The target is a thioesterase from Planctomycetota, possibly one domain of a larger protein. Its binding site centers on the strand from Met97 to Tyr107, flanked by a helix carrying Ala67, Val70 and Arg71, and by strands and a loop that include Arg152 and Pro163.

Target sequence: MVLPARDRARRRHRRAKTMIQTTFQPIDAAGASFKEIGMEIPEHAFHASVQVGDDGISRGVPHVNNAEYVRWIDRLAEMATDAAGFTRASMLGENRMWFVARHEIDYRGEAFEGDRLLAATWLDSWTRTTVHRATAIIDASEPRPICTAVTRWAFVNLETRRPARIPPELRAAFPAGHVKGATNP

The starting design is a 64-residue minibinder that meets the target with three strands and a helix.

Starting sequence: MEEVYSQEFEHKGRTVRIYGELVDDPETGKQYTEQYVQYDDDPNPIVLKDDEAFWKFLRELFFN

This is the structural model for those sequences.
Amino acid sequence: MVLPARDRARRRHRRAKTMIQTTFQPIDAAGASFKEIGMEIPEHAFHASVQVGDDGISRGVPHVNNAEYVRWIDRLAEMATDAAGFTRASMLGENRMWFVARHEIDYRGEAFEGDRLLAATWLDSWTRTTVHRATAIIDASEPRPICTAVTRWAFVNLETRRPARIPPELRAAFPAGHVKGATNP
Amino acid sequence: MEEVYSQEFEHKGRTVRIYGELVDDPETGKQYTEQYVQYDDDPNPIVLKDDEAFWKFLRELFFN
Repeated sequence: MVLPARDRARRRHRRAKTMIQTTFQPIDAAGASFKEIGMEIPEHAFHASVQVGDDGISRGVPHVNNAEYVRWIDRLAEMATDAAGFTRASMLGENRMWFVARHEIDYRGEAFEGDRLLAATWLDSWTRTTVHRATAIIDASEPRPICTAVTRWAFVNLETRRPARIPPELRAAFPAGHVKGATNP
Repeated sequence: MEEVYSQEFEHKGRTVRIYGELVDDPETGKQYTEQYVQYDDDPNPIVLKDDEAFWKFLRELFFN
């Protein structure tokens, strides 16, 4: 019977032609799932569900490649800032641009094609011109940690060629006094 | 070797691409990104090893 092999979505030749894309869908807060495994997610965090395709699967093993999580982190950061009204295109139209200074990633567990994951991302701390963004990803079906990360972003004014002030409206998305590292410039 | 993110923009007639590759931190067991800068399609990218190098690059890029 050939159908079971084709129905498993793991066929030798599909990797050479067509990939199933991992997709991201904004969702309402999923803090209860994170809390269930001991993760405290700020109330203002952006949440998304992640449906894992086969577009980031490691060759020769069935799990997501470590490098793919960095692409997911970047996508989640973009979705979160878009939802707050600060699209990268609109910022660029004002000669402002975000630059990644550094990602630091802790791989806690493996994810596989077909998994449904929950992601949360939020600004953990900031200075006048930089932010530290935290990201957490867990399995939705059986909550367990998959990946946590901190990303440092720099905000730059392309016209003046200097660091740019982060918009007050973006900073207003954080509870004042709850952000570590931002209290002493 | 695998590029895990990139940012690209046009500046004074050149394409400037900043990209990262994953590196293991032997002291913590975590991974972090080491950044590179490529002008147009130059096969010899510049390595940005730390925050100081990153900010120096941004200042030099926009100086002229």

All structures and binding effects here are computed, not measured. Each variant changes the baseline, meaning the best binder so far.

## Variant 1: Tyr19 and Trp55

Problem: Which way does affinity move with Tyr19 to Trp and Trp55 to Met?

Solution: Upward, by prediction, and this becomes the baseline. On the binder's helix, Trp55 lies against target Ala154 and Pro163, whereas Met55 reaches Ala154 and Thr130. Binder Asp51 also settles against target Ala101, Arg102 and Arg152, though a few other contacts fade. A slimmer hydrophobic side chain may let the helix sit better, but position 19 could contribute despite having no steady target contact.

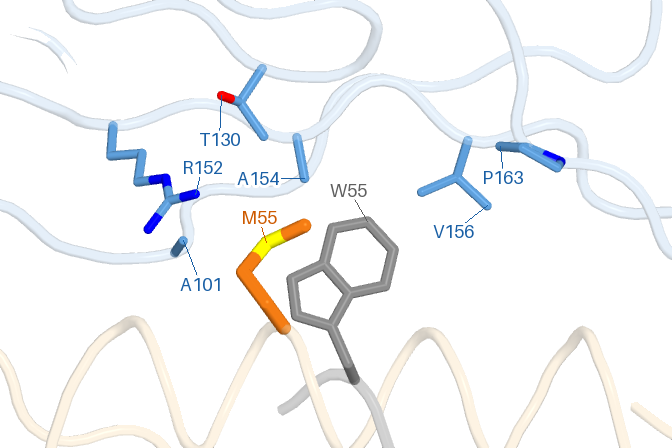
Trp55 to Met near target Thr130, Ala154 and Pro163, with the old side chain gray, the new one orange and target residues blue. In every panel, a dashed line is a polar contact in that particular model; some don't hold up in repeat predictions, and the text doesn't count them.

## Variant 2: Asp51

Problem: Would Asp51 to Asn be worth keeping?

Solution: No, predicted binding declines, so Asp stays. This helix residue forms a salt bridge with target Arg152. Asn still touches and hydrogen-bonds to that arginine, but loses the charge pairing and the packing against target Ala101 and Arg102. The two side chains are similar in size, so the charge probably matters.

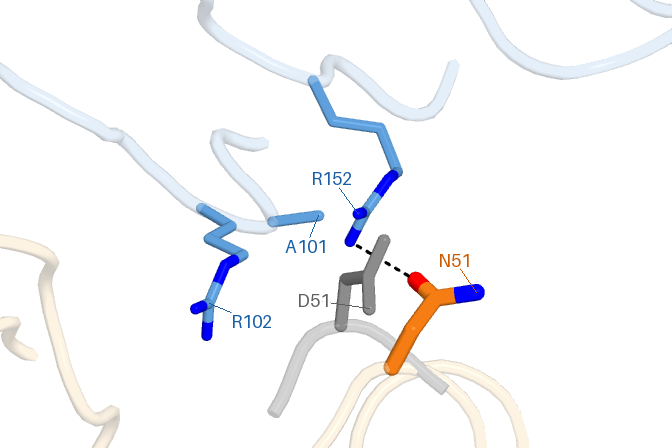
Asp51 to Asn beside target Ala101, Arg102 and Arg152.

## Variant 3: Glu21 and Pro45

Problem: Would you expect Glu21 to Arg and Pro45 to Ile to loosen the binder's hold?

Solution: No, the modelled hold tightens, and both join the baseline. Neither position, one in the second strand and one in a loop, steadily touches the target before or after. Elsewhere, binder Lys30 gains contact with target Ile105, and binder Gln35 hydrogen-bonds to the backbone of target Ala101. Any benefit seems indirect.

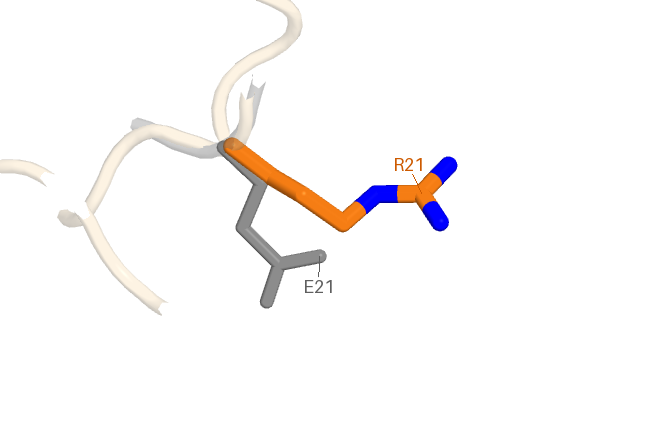
Glu21 to Arg, with no target residue close enough to draw.

## Variant 4: Val4 and Thr33

Problem: What happens to affinity with Val4 to Ser and Thr33 to Leu?

Solution: Predicted affinity falls sharply, and both are dropped. In the baseline, first-strand Val4 rests on target Ala67 and Val70, while third-strand Thr33 pairs backbones with target His103 and adds a side-chain hydrogen bond. The variant cannot be placed reliably. Ser offers less hydrophobic surface and Leu lacks the hydroxyl, so either could be responsible.

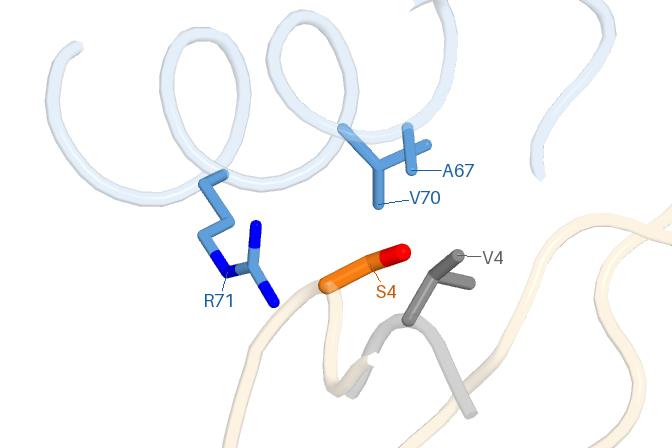
Val4 to Ser near target Ala67, Val70 and Arg71.

## Variant 5: Lys12 and Leu22

Problem: Do Lys12 to Arg and Leu22 to Thr do anything to binding?

Solution: Yes, they greatly weaken it in the model, and the baseline stands. Loop residue Lys12 sits near the like charge of target Arg161, and Arg keeps that charge. Second-strand Leu22 covers target Ala67 and Val70, which the shorter, more polar Thr may do poorly. With paired changes and no trustworthy pose, that remains a guess.

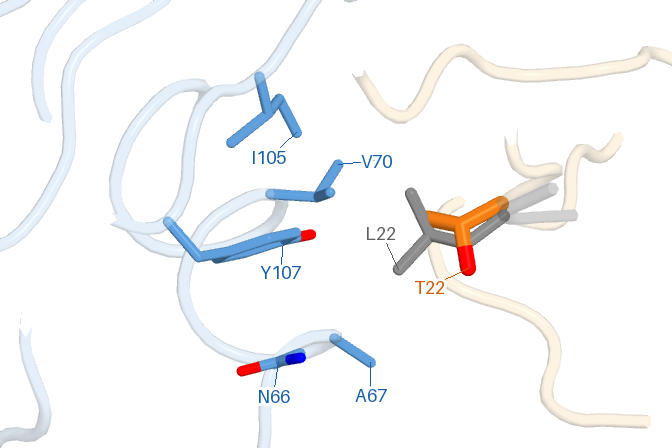
Leu22 to Thr near target Ala67, Val70 and Ile105.

## Variant 6: Glu34 and Lys49

Problem: In which direction do Glu34 to Arg and Lys49 to Pro move affinity?

Solution: Upward, the prediction says, and both carry forward. Neither the third-strand position 34 nor the loop position 49 has a steady target contact in either form. Proline might stiffen the loop, but the contacts do not explain the gain.

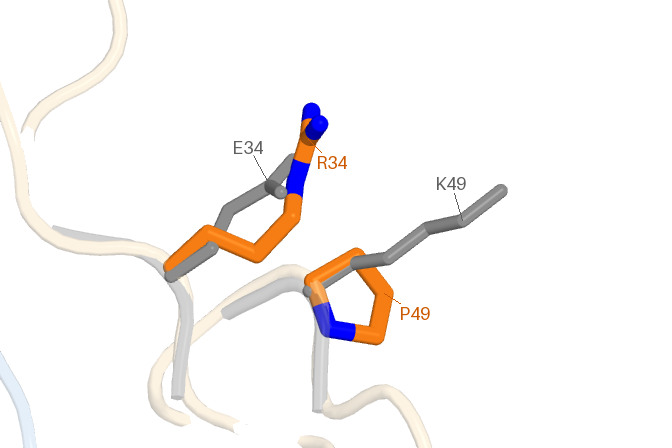
Glu34 to Arg and Lys49 to Pro, with no target residue near enough to show.

## Variant 7: Gln35

Problem: If Gln35 to Pro were adopted, would it be worth keeping?

Solution: Yes, computed binding improves, giving a new baseline. Gln35, in the third strand, hydrogen-bonds to the backbone of target Val100 and Ala101, whereas Pro only grazes Ala101. Those bonds are evidently dispensable in the model, though the contacts leave the improvement unexplained.

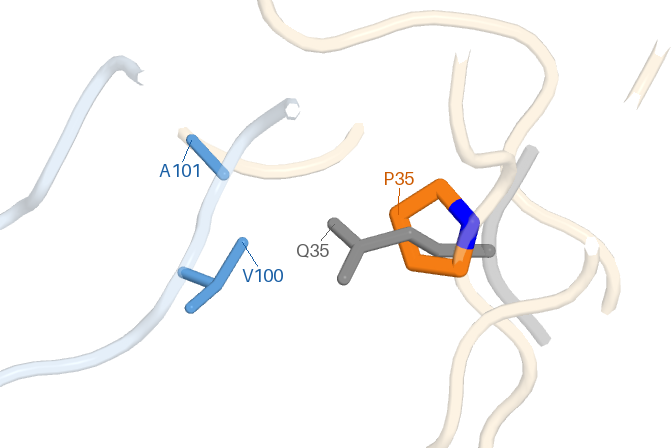
Gln35 to Pro beside target Val100 and Ala101.

## Variant 8: Tyr5 and Tyr32

Problem: Should Tyr5 to Lys and Tyr32 to His loosen the hold?

Solution: Yes, it is predicted to loosen a great deal, so neither is kept. First-strand Tyr5 lies against target Val100 and His103, and third-strand Tyr32 against target Arg102. The variant finds no convincing pose. Losing either tyrosine's broad ring could contribute.

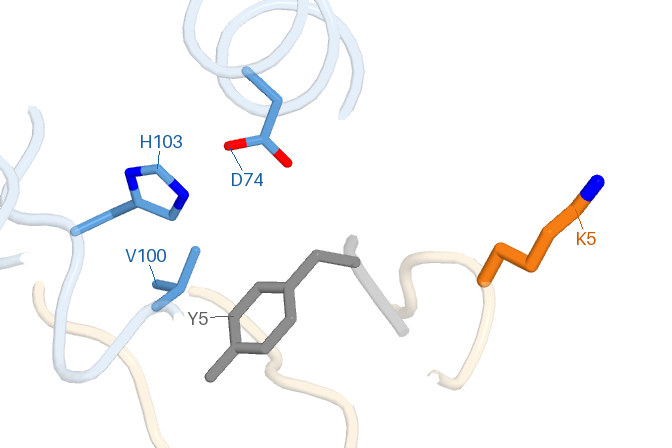
Tyr5 to Lys, laid onto the earlier design's pose, near target Asp74, Val100 and His103.

## Variant 9: Glu2 and Leu58

Problem: What becomes of affinity with Glu2 to Leu and Leu58 to Gln?

Solution: Modelled affinity drops steeply, and the baseline is unchanged. Leu2, in the opening loop, gives up the salt bridge to target Arg71 and only brushes target Asn65. On the helix, Gln58 still meets target Phe99 and adds a hydrogen bond to the target's Val100 backbone. The pose shifts, however, and binder Glu3 and Tyr5 lose their contacts. Both the lost charge and a polar group on a hydrophobic patch are plausible causes.

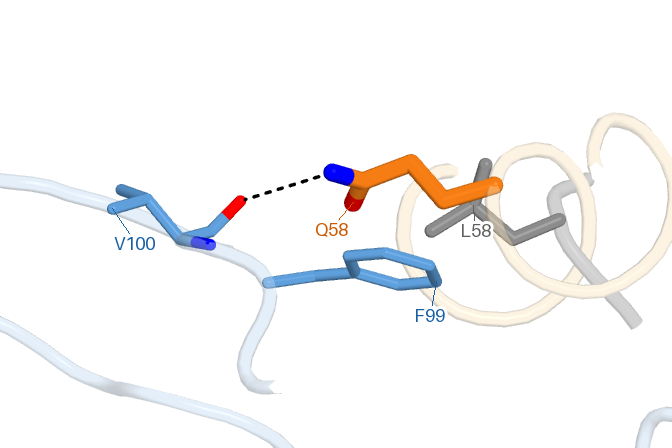
Leu58 to Gln near target Phe99 and Val100, with the old binder laid onto the new pose.

## Variant 10: Gln31 and Phe62

Problem: Do Gln31 to Lys and Phe62 to Met affect binding at all?

Solution: Yes, predicted binding is much weaker, and both are discarded. In the third strand, Lys31 keeps the backbone pairing with target Ile105 but loses the hydrogen bond to target Tyr107. On the helix, Phe62 covers target Phe99, Val156 and Leu158. Met keeps only Val156 of these and turns toward target Arg161 through Pro163, perhaps leaving the hydrophobic patch poorly covered. Binder Glu52 also loses its salt bridge to target Arg152.

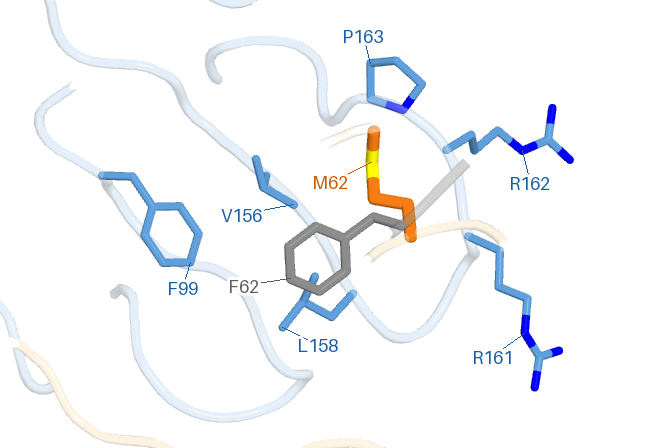
Phe62 to Met among target Phe99, Val156, Leu158 and Arg161 through Pro163.

## Variant 11: Tyr5 and Gln7

Problem: Where does affinity go with Tyr5 to Phe and Gln7 to Lys?

Solution: Far downward in the prediction, so the baseline holds. In the first strand, Gln7 touches target Phe99 and hydrogen-bonds to the backbone of target Trp98 and Val100. The variant docks differently, with Phe5 on target Ala89 and Leu92, and Lys7 at target Leu92 and Asn95. Gln's amide can both donate and accept hydrogen bonds and may fix the pose, though Tyr5's lost hydroxyl could matter too.

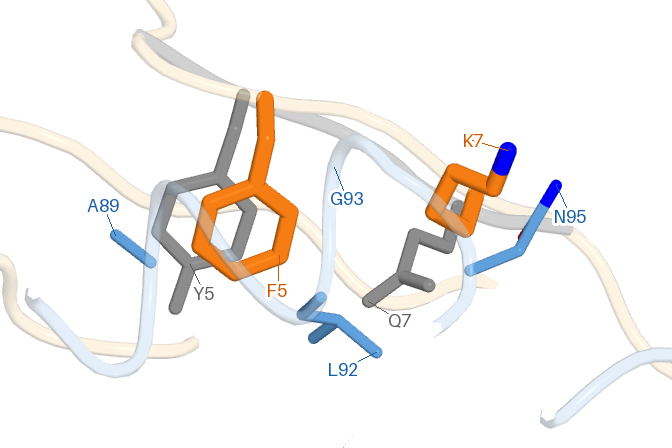
Gln7 to Lys and Tyr5 to Phe near target Ala89, Leu92 and Asn95, with the old binder laid onto the new pose.

## Variant 12: Tyr39

Problem: Is Tyr39 to Ile worth adopting?

Solution: No, expected binding declines, and Tyr remains. Neither residue steadily touches the target from this third-strand position. Even so, binder Glu52 loses its salt bridge to target Arg152 and some packing is rearranged. Tyr39 may support the binder's own fold.

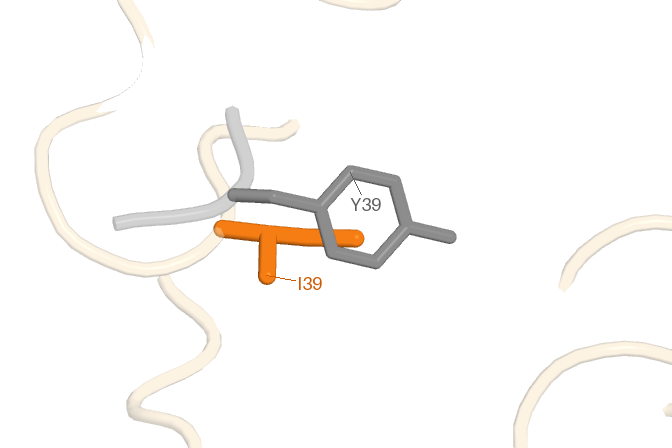
Tyr39 to Ile, with no target residue within drawing range.

## Variant 13: Gln7 and Leu58

Problem: Would Gln7 to Leu and Leu58 to Tyr loosen the binder's grip?

Solution: Yes, the computed grip loosens greatly, and neither is retained. Leu7 cannot make Gln's hydrogen bonds and moves to target Asn95 and Leu158. Tyr58 keeps target Phe99 and adds packing and a hydrogen bond to target Leu158, while binder Glu3 and Asp51 lose contacts. The missing amide or the extra bulk may outweigh those additions.

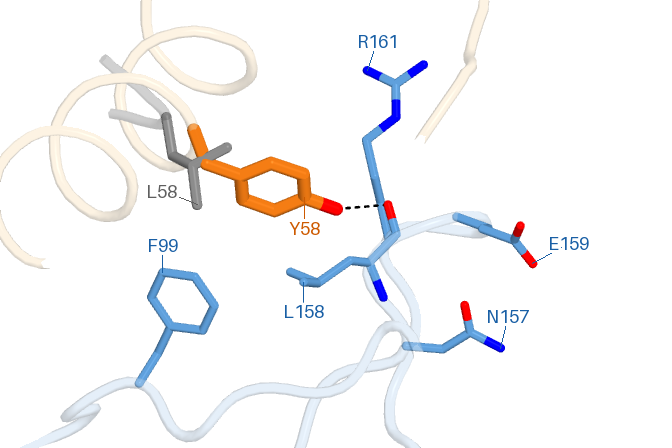
Leu58 to Tyr near target Phe99 and Leu158, with the old binder laid onto the new pose.

## Variant 14: Met55 and Phe63

Problem: What happens to affinity when Met55 to Glu and Phe63 to Asp are introduced?

Solution: It falls a long way in the model, so both are set aside. Glu55 forms a salt bridge with target Arg152 but stops packing on target Thr130 and Ala154, and binder Glu52 loses its own bridge to that arginine. Just past the helix, Asp63 trades packing on target Arg162 and Pro163 for a backbone hydrogen bond to target Arg161. Acids seem a poor exchange for hydrophobic contact here, even among arginines.

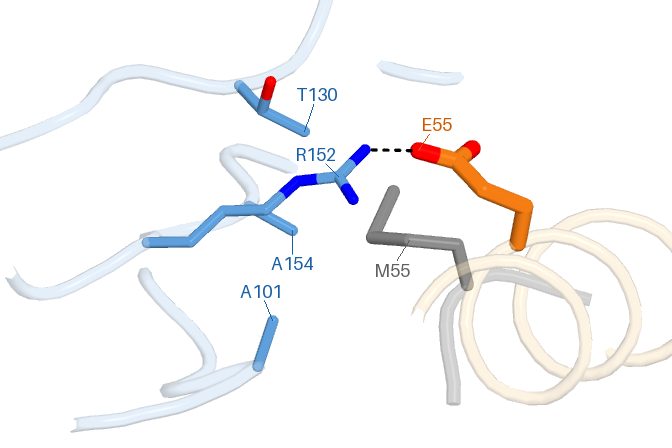
Met55 to Glu near target Thr130, Arg152 and Ala154.

## Variant 15: Gln31 and Tyr32

Problem: Do Gln31 to Met and Tyr32 to Arg make any difference to binding?

Solution: Yes, they are predicted to weaken it greatly, and the baseline stays. Met31, like Lys earlier, keeps the pairing with target Ile105 but loses the hydrogen bond to target Tyr107. Arg32 still touches target Arg102, now placing like charges together. Binder Glu52's salt bridge disappears again. Either change could be costly.

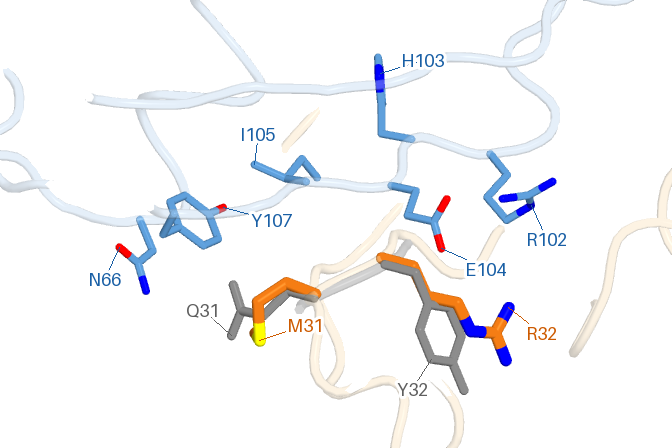
Gln31 to Met and Tyr32 to Arg near target Arg102, Ile105 and Tyr107.

## What this target wants

The best design is variant 7, which has a confidently modelled interface and is predicted to bind far better than the start. It carries Trp19, Arg21, Arg34, Pro35, Ile45, Pro49 and Met55.

Final sequence: MEEVYSQEFEHKGRTVRIWGRLVDDPETGKQYTRPYVQYDDDPNIIVLPDDEAFMKFLRELFFN

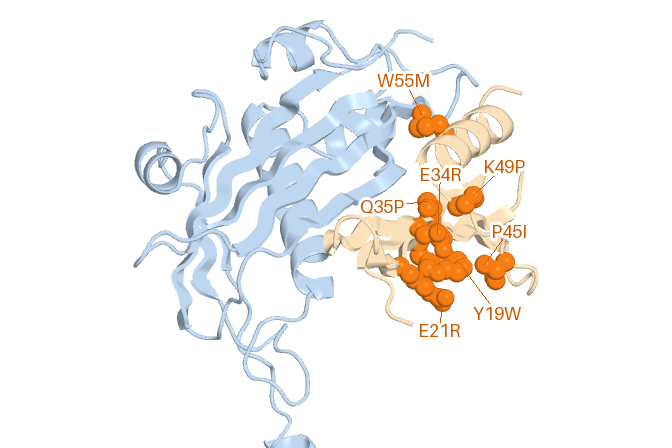
The whole final complex, with the target pale blue, the binder pale orange and side chains that differ from the start as orange spheres.

The predictions favor a binder strand that pairs with target His103 and Ile105 through Thr33 and Gln31. They favor glutamines at binder positions 7 and 31, hydrogen-bonding to the target's backbone and Tyr107 respectively, and tyrosines at 5 and 32.

Hydrophobic side chains are favored on either side. Binder Val4 and Leu22 cover target Ala67 and Val70, while binder Phe54, Leu58 and Phe62 gather around target Phe99. Binder Met55 and Phe63 extend that packing to target Ala154 and Pro163. Acids suit binder positions 2, 51 and 52, facing target Arg71 and Arg152. Of these side-chain preferences, only Asp51 is tested alone.

The predictions argue against neutralizing Asp51, making the hydrophobic positions polar, putting a positive charge beside target Arg102, or replacing Tyr39 with Ile. Extra hydrogen bonds are no guarantee of better predicted binding, and positions away from the interface deserve attention too.